# A helical minibinder against a bacterial sigma factor

The target was a sigma-70 family RNA polymerase sigma factor from Actinomycetota, possibly a single domain of it. Such factors direct RNA polymerase to promoters. Its site was mostly helical, combining a stretch rich in alanine and arginine with a patch of tryptophans and leucines.

Target sequence: MTRARRERFEKLAEVVAAPLHRYLVRRADGDIVDDVLSETMLVLWRRLDDVPGLRDGVPDPDDVLPWCYAVARGCLANARRAEGRRLRLLDRLTRERREPPREADHGELHAALDALGALDREVVRLWAWEGLTPRQIAEATGLTSNAVSVRLHRAKQRLAKRLGRKTSRAAGHERAEGRSGQ

Starting binder, three helices and 73 residues: DQDKVRRKLRSSVKDDEYKSPLRIYLILAMKKAENGDDDEETNEQKKEAKKELKEEFKKQEDKLDDLFIEAIQ

Every structure and binding outcome described here was computed, not measured. Each design was compared with its parent, the best design up to that point.

## 1. Y18E

Y18E made a much poorer predicted binder. In the parent, this helix 2 tyrosine lay against target A18 and R22, whereas the variant could not be placed reliably. Glutamate can pair with arginine, but probably could not replace the ring's broad packing surface.

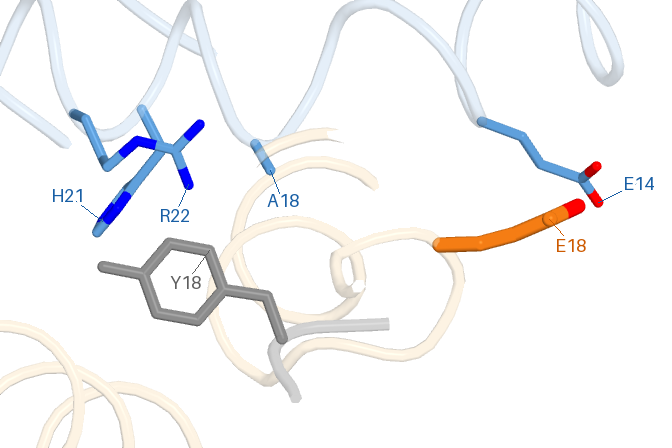
Y18E laid onto the parent's pose near target E14, A18, H21 and R22, with the old side chain gray, the new one orange and target residues blue. Here and below, any dashes link polar atoms that lie close in one sampled model; the description keeps to bonds found in a majority of the models.

## 2. D15T/N43K

With D15T/N43K, predicted binding was much poorer, and no dependable pose emerged. Binder D15, in helix 2, had formed a salt bridge with target R22, while N43, in helix 3, had no stable contact. Losing the charge pair was a plausible cause, although the changes were not separated.

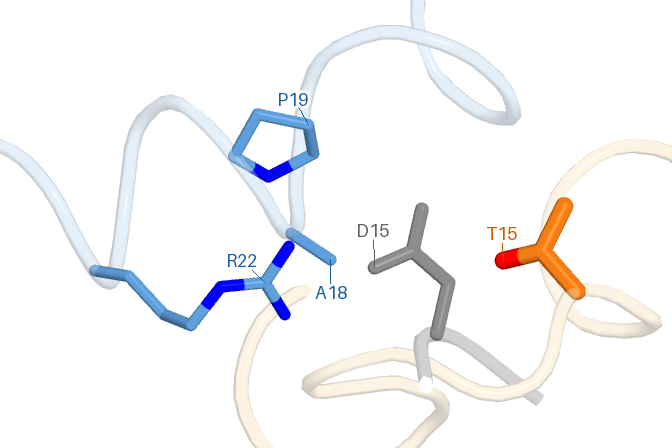
D15T laid onto the parent's pose near target A18, P19 and R22.

## 3. K50Q/E61R

The K50Q/E61R design was a poorer predicted binder, with an uncertain position on the target. Both helix 3 residues had made salt bridges, K50 with target D34 and E61 with target R26. Neutralizing the first or setting a positive charge against R26 could each have hurt.

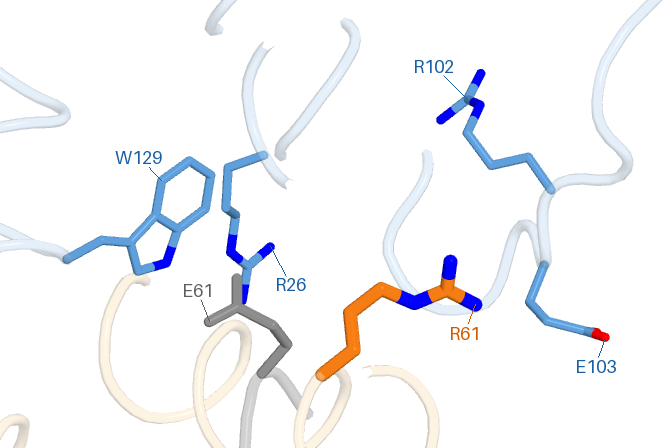
E61R with target R26, R102, E103 and W129.

## 4. R23Y/L26E

Changing helix 2 by R23Y/L26E gave a much poorer predicted binder that lacked a reliable pose. Binder R23 had paired with target E14, and L26 had rested on target A17 and M41. Tyrosine cannot form a salt bridge, and glutamate suits a nonpolar surface badly, but their separate costs remained unknown.

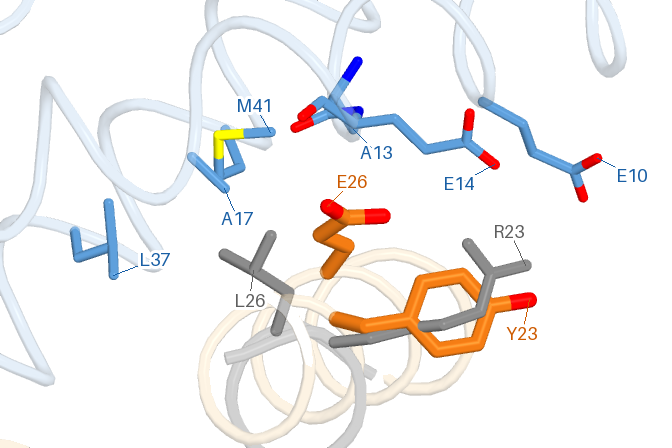
R23Y and L26E with target E10, A13, E14, A17, L37 and M41.

## 5. S20E

S20E produced a much better predicted binder and became the parent. Neither residue at this helix 2 position touched the target consistently, and the salt bridge from binder R23 to target E14 disappeared. The contacts therefore did not explain the gain. Glutamate favors helices more than serine does, so it may have steadied the binder's fold.

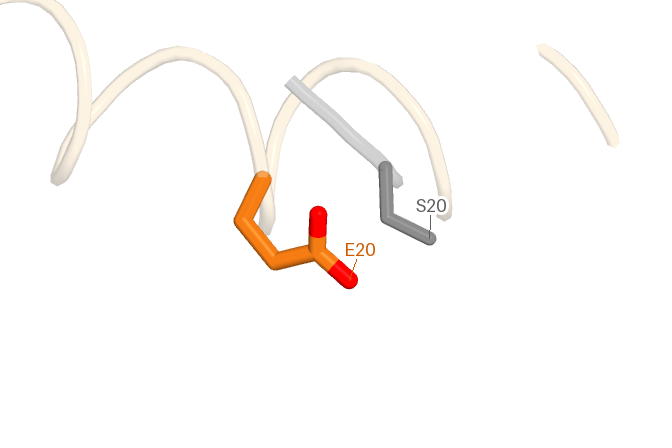
S20E, with no target residue close enough to draw.

## 6. K54R/F57V

A much poorer predicted binder resulted from K54R/F57V, both in helix 3. Position 54 had no lasting contact either way. Binder F57 had spanned target R22, V25 and R26, but valine reached only V25.

Elsewhere, binder R10 exchanged its salt bridge with target D62 for a hydrogen bond to the target G131 backbone. Binder R6 left target T133, and binder F68 left target V124. The lost ring was the likelier culprit, though this pair could not establish that.

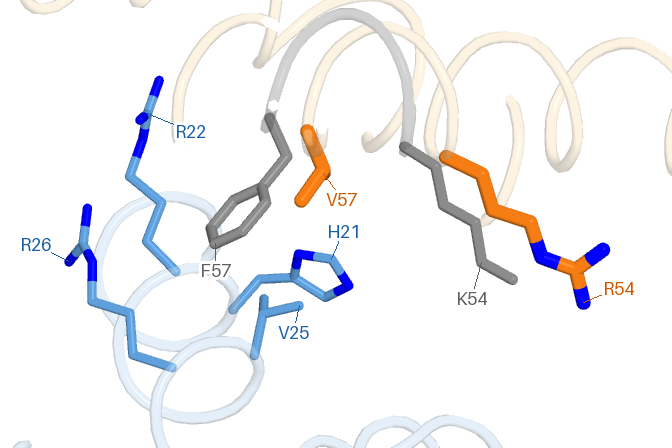
K54R and F57V with target H21, R22, V25 and R26.

## 7. A33T/K46I

The A33T/K46I design was a better predicted binder, and both changes were carried forward. Neither position 33 in helix 2 nor position 46 in helix 3 engaged the target steadily, before or after. Any benefit was presumably indirect and could not be assigned to either change.

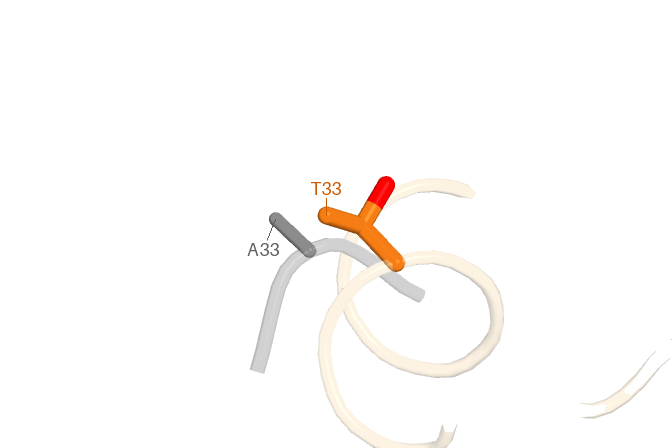
A33T, with no target residue near enough to show.

## 8. F57V

On its own, F57V gave a much poorer predicted binder than the new parent. Valine again kept target V25 while losing R22 and R26, and the same contacts of binder R6, R10 and F68 were lost as in design 6. The large ring probably covered the arginines' hydrocarbon stems and helped seat the whole binder, which a short branched side chain could not do.

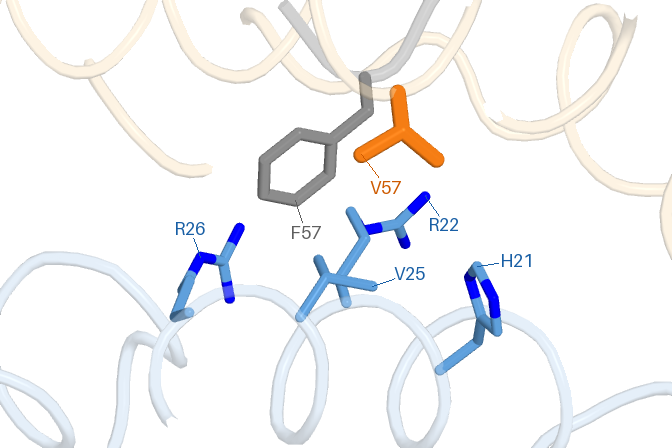
F57V with target H21, R22, V25 and R26.

## 9. E61L

Predicted binding became much poorer with E61L. Leucine lay against target V25 and R26 and hydrogen-bonded to R26 through the backbone, but the original salt bridge was gone. Binder D65 paired with R26 instead, and binder V13 and K50 gained packing on target R22 and D34, respectively.

Meanwhile, binder V5, R6 and Y25 lost interactions with target W127, T133 and D34, respectively. Together with design 3, this suggested that position 61 needed a negative charge more than extra nonpolar contact.

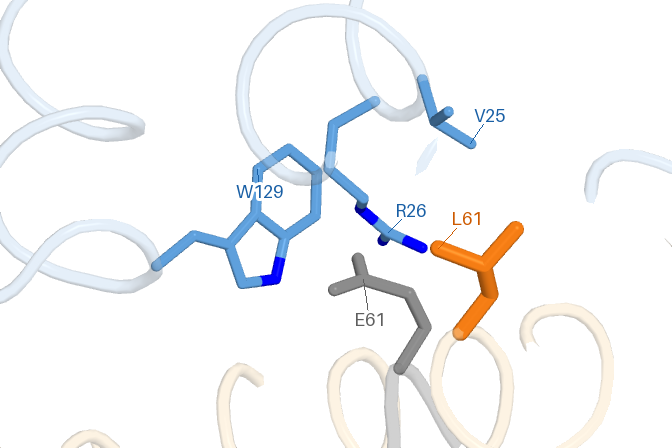
E61L with target V25, R26 and W129.

## 10. V13Q

V13Q, in the loop after helix 1, yielded a much poorer predicted binder. Valine had only grazed target R22, whereas glutamine hydrogen-bonded to it and to the target W129 backbone. Binder I72 also gained contact with target K156. These additions did not account for the decline, although new hydrogen bonds may fail to repay the cost of removing water from polar groups.

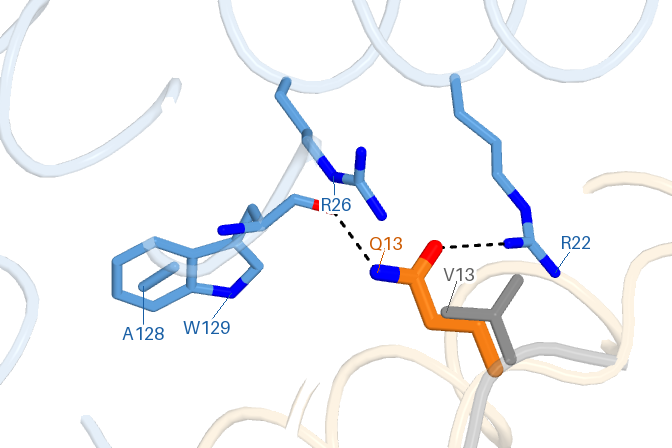
V13Q with target R22, R26, A128 and W129.

## 11. D15S

The D15S design proved a much poorer predicted binder. Serine made no persistent contact in place of the salt bridge to target R22. Binder R10 replaced R6 in packing on target G131, binder V13 made a backbone hydrogen bond with R22, and binder F68 reached target W127. These adjustments apparently did not make up for the missing charge, which threonine had also lacked in design 2.

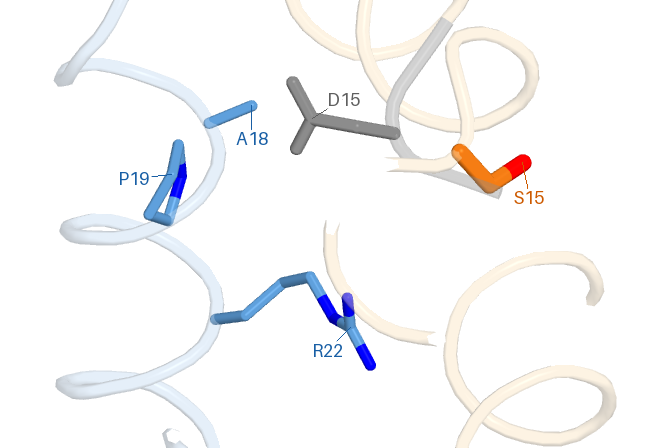
D15S with target A18, P19 and R22.

## 12. L64E

Introducing L64E left a much poorer predicted binder with no trustworthy pose. This helix 3 leucine had rested on target W129. A carboxylate was probably costly to bury against the tryptophan ring, even with target arginines nearby.

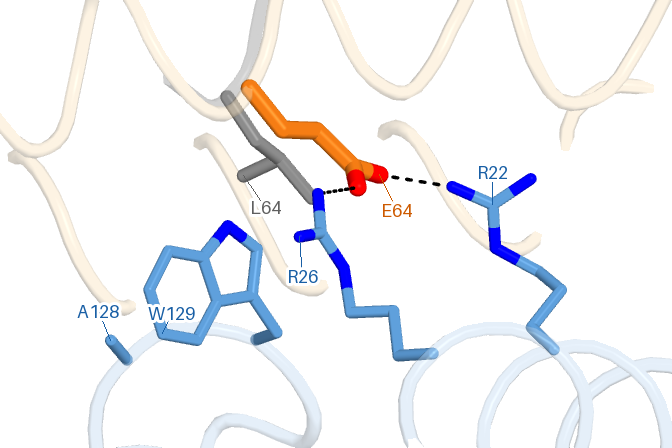
L64E with target R22, R26, A128 and W129.

## 13. R6W

R6W was a much poorer predicted binder, and its placement was unresolved. In helix 1, the arginine had lain along target W127, G131 and T133 and hydrogen-bonded to the G131 backbone. Rigid, bulky tryptophan probably could not match that reach and bonding geometry.

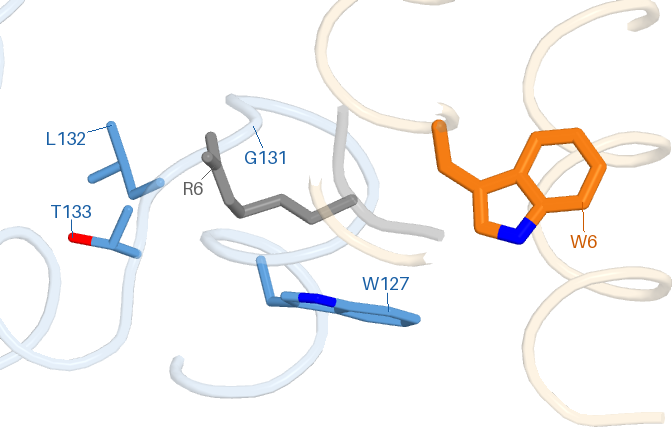
R6W with target W127, G131, L132 and T133.

## 14. T42K/K54R

Together, T42K/K54R made the design a much poorer predicted binder. Neither helix 3 position held a steady target contact in the parent or the variant, so the contacts offered no explanation.

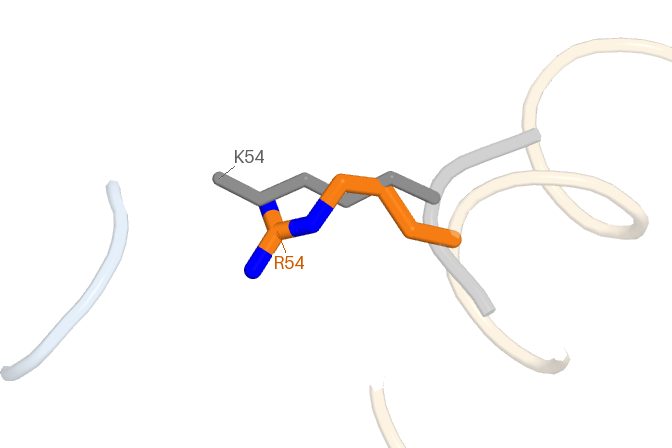
K54R, with no target residue within drawing range.

## 15. N43K/K54R

N43K/K54R likewise gave a much poorer predicted binder, again without stable target contacts at either position. Every design containing K54R had fared badly, but it was never tested alone. This pair and the previous one also added positive charge, another possible cause.

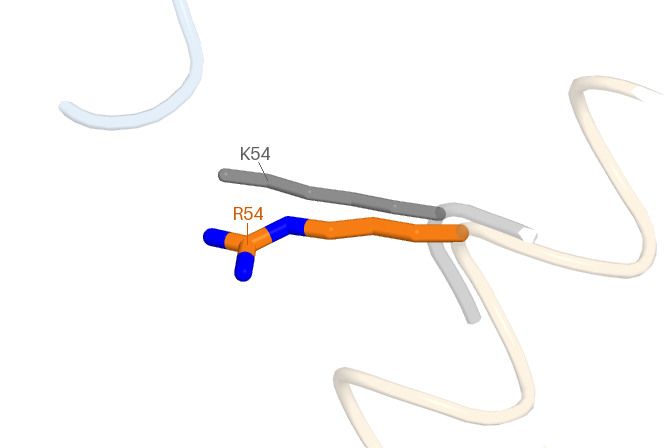
K54R, without any target residue close enough to appear.

## What the target favored

The best design was design 7, carrying S20E/A33T/K46I. It was a much better predicted binder than the starting design and had a confidently modelled interface.

Final sequence: DQDKVRRKLRSSVKDDEYKEPLRIYLILAMKKTENGDDDEETNEQIKEAKKELKEEFKKQEDKLDDLFIEAIQ

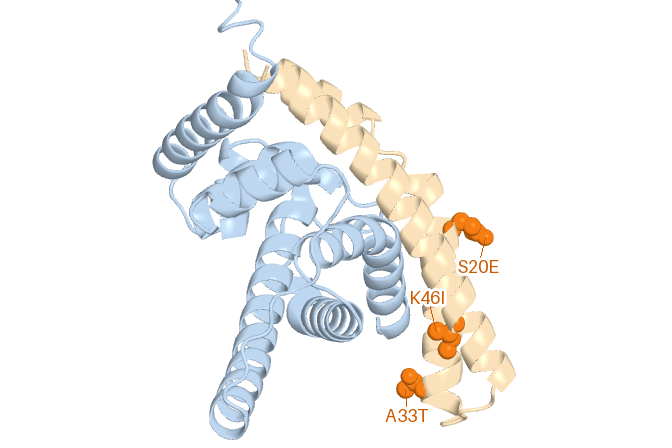
The final complex, with the target pale blue, the binder pale orange and side chains that differ from the start as orange spheres.

The predictions favored aromatic rings at binder positions 18 and 57, with Y18 covering target A18, H21 and R22, and F57 covering target R22, V25 and R26. They favored acidic partners for those arginines, binder D15 for R22 and E61 for R26. Around the target's tryptophans, they preferred nonpolar L64 against W129 and the long, hydrogen-bonding R6 along W127 and G131.

Binder L22 on target A17, A18 and H21, and binder F68, I69 and I72 on the patch around target L109 and L159, supplied further nonpolar packing, though none was varied.

The predictions disfavored shrinking F57, neutralizing D15 or E61, placing glutamate at 18 or 64, and introducing tryptophan at 6 or glutamine at 13. Added contacts did not guarantee better predicted binding, and all the retained changes lay at positions without steady target contact.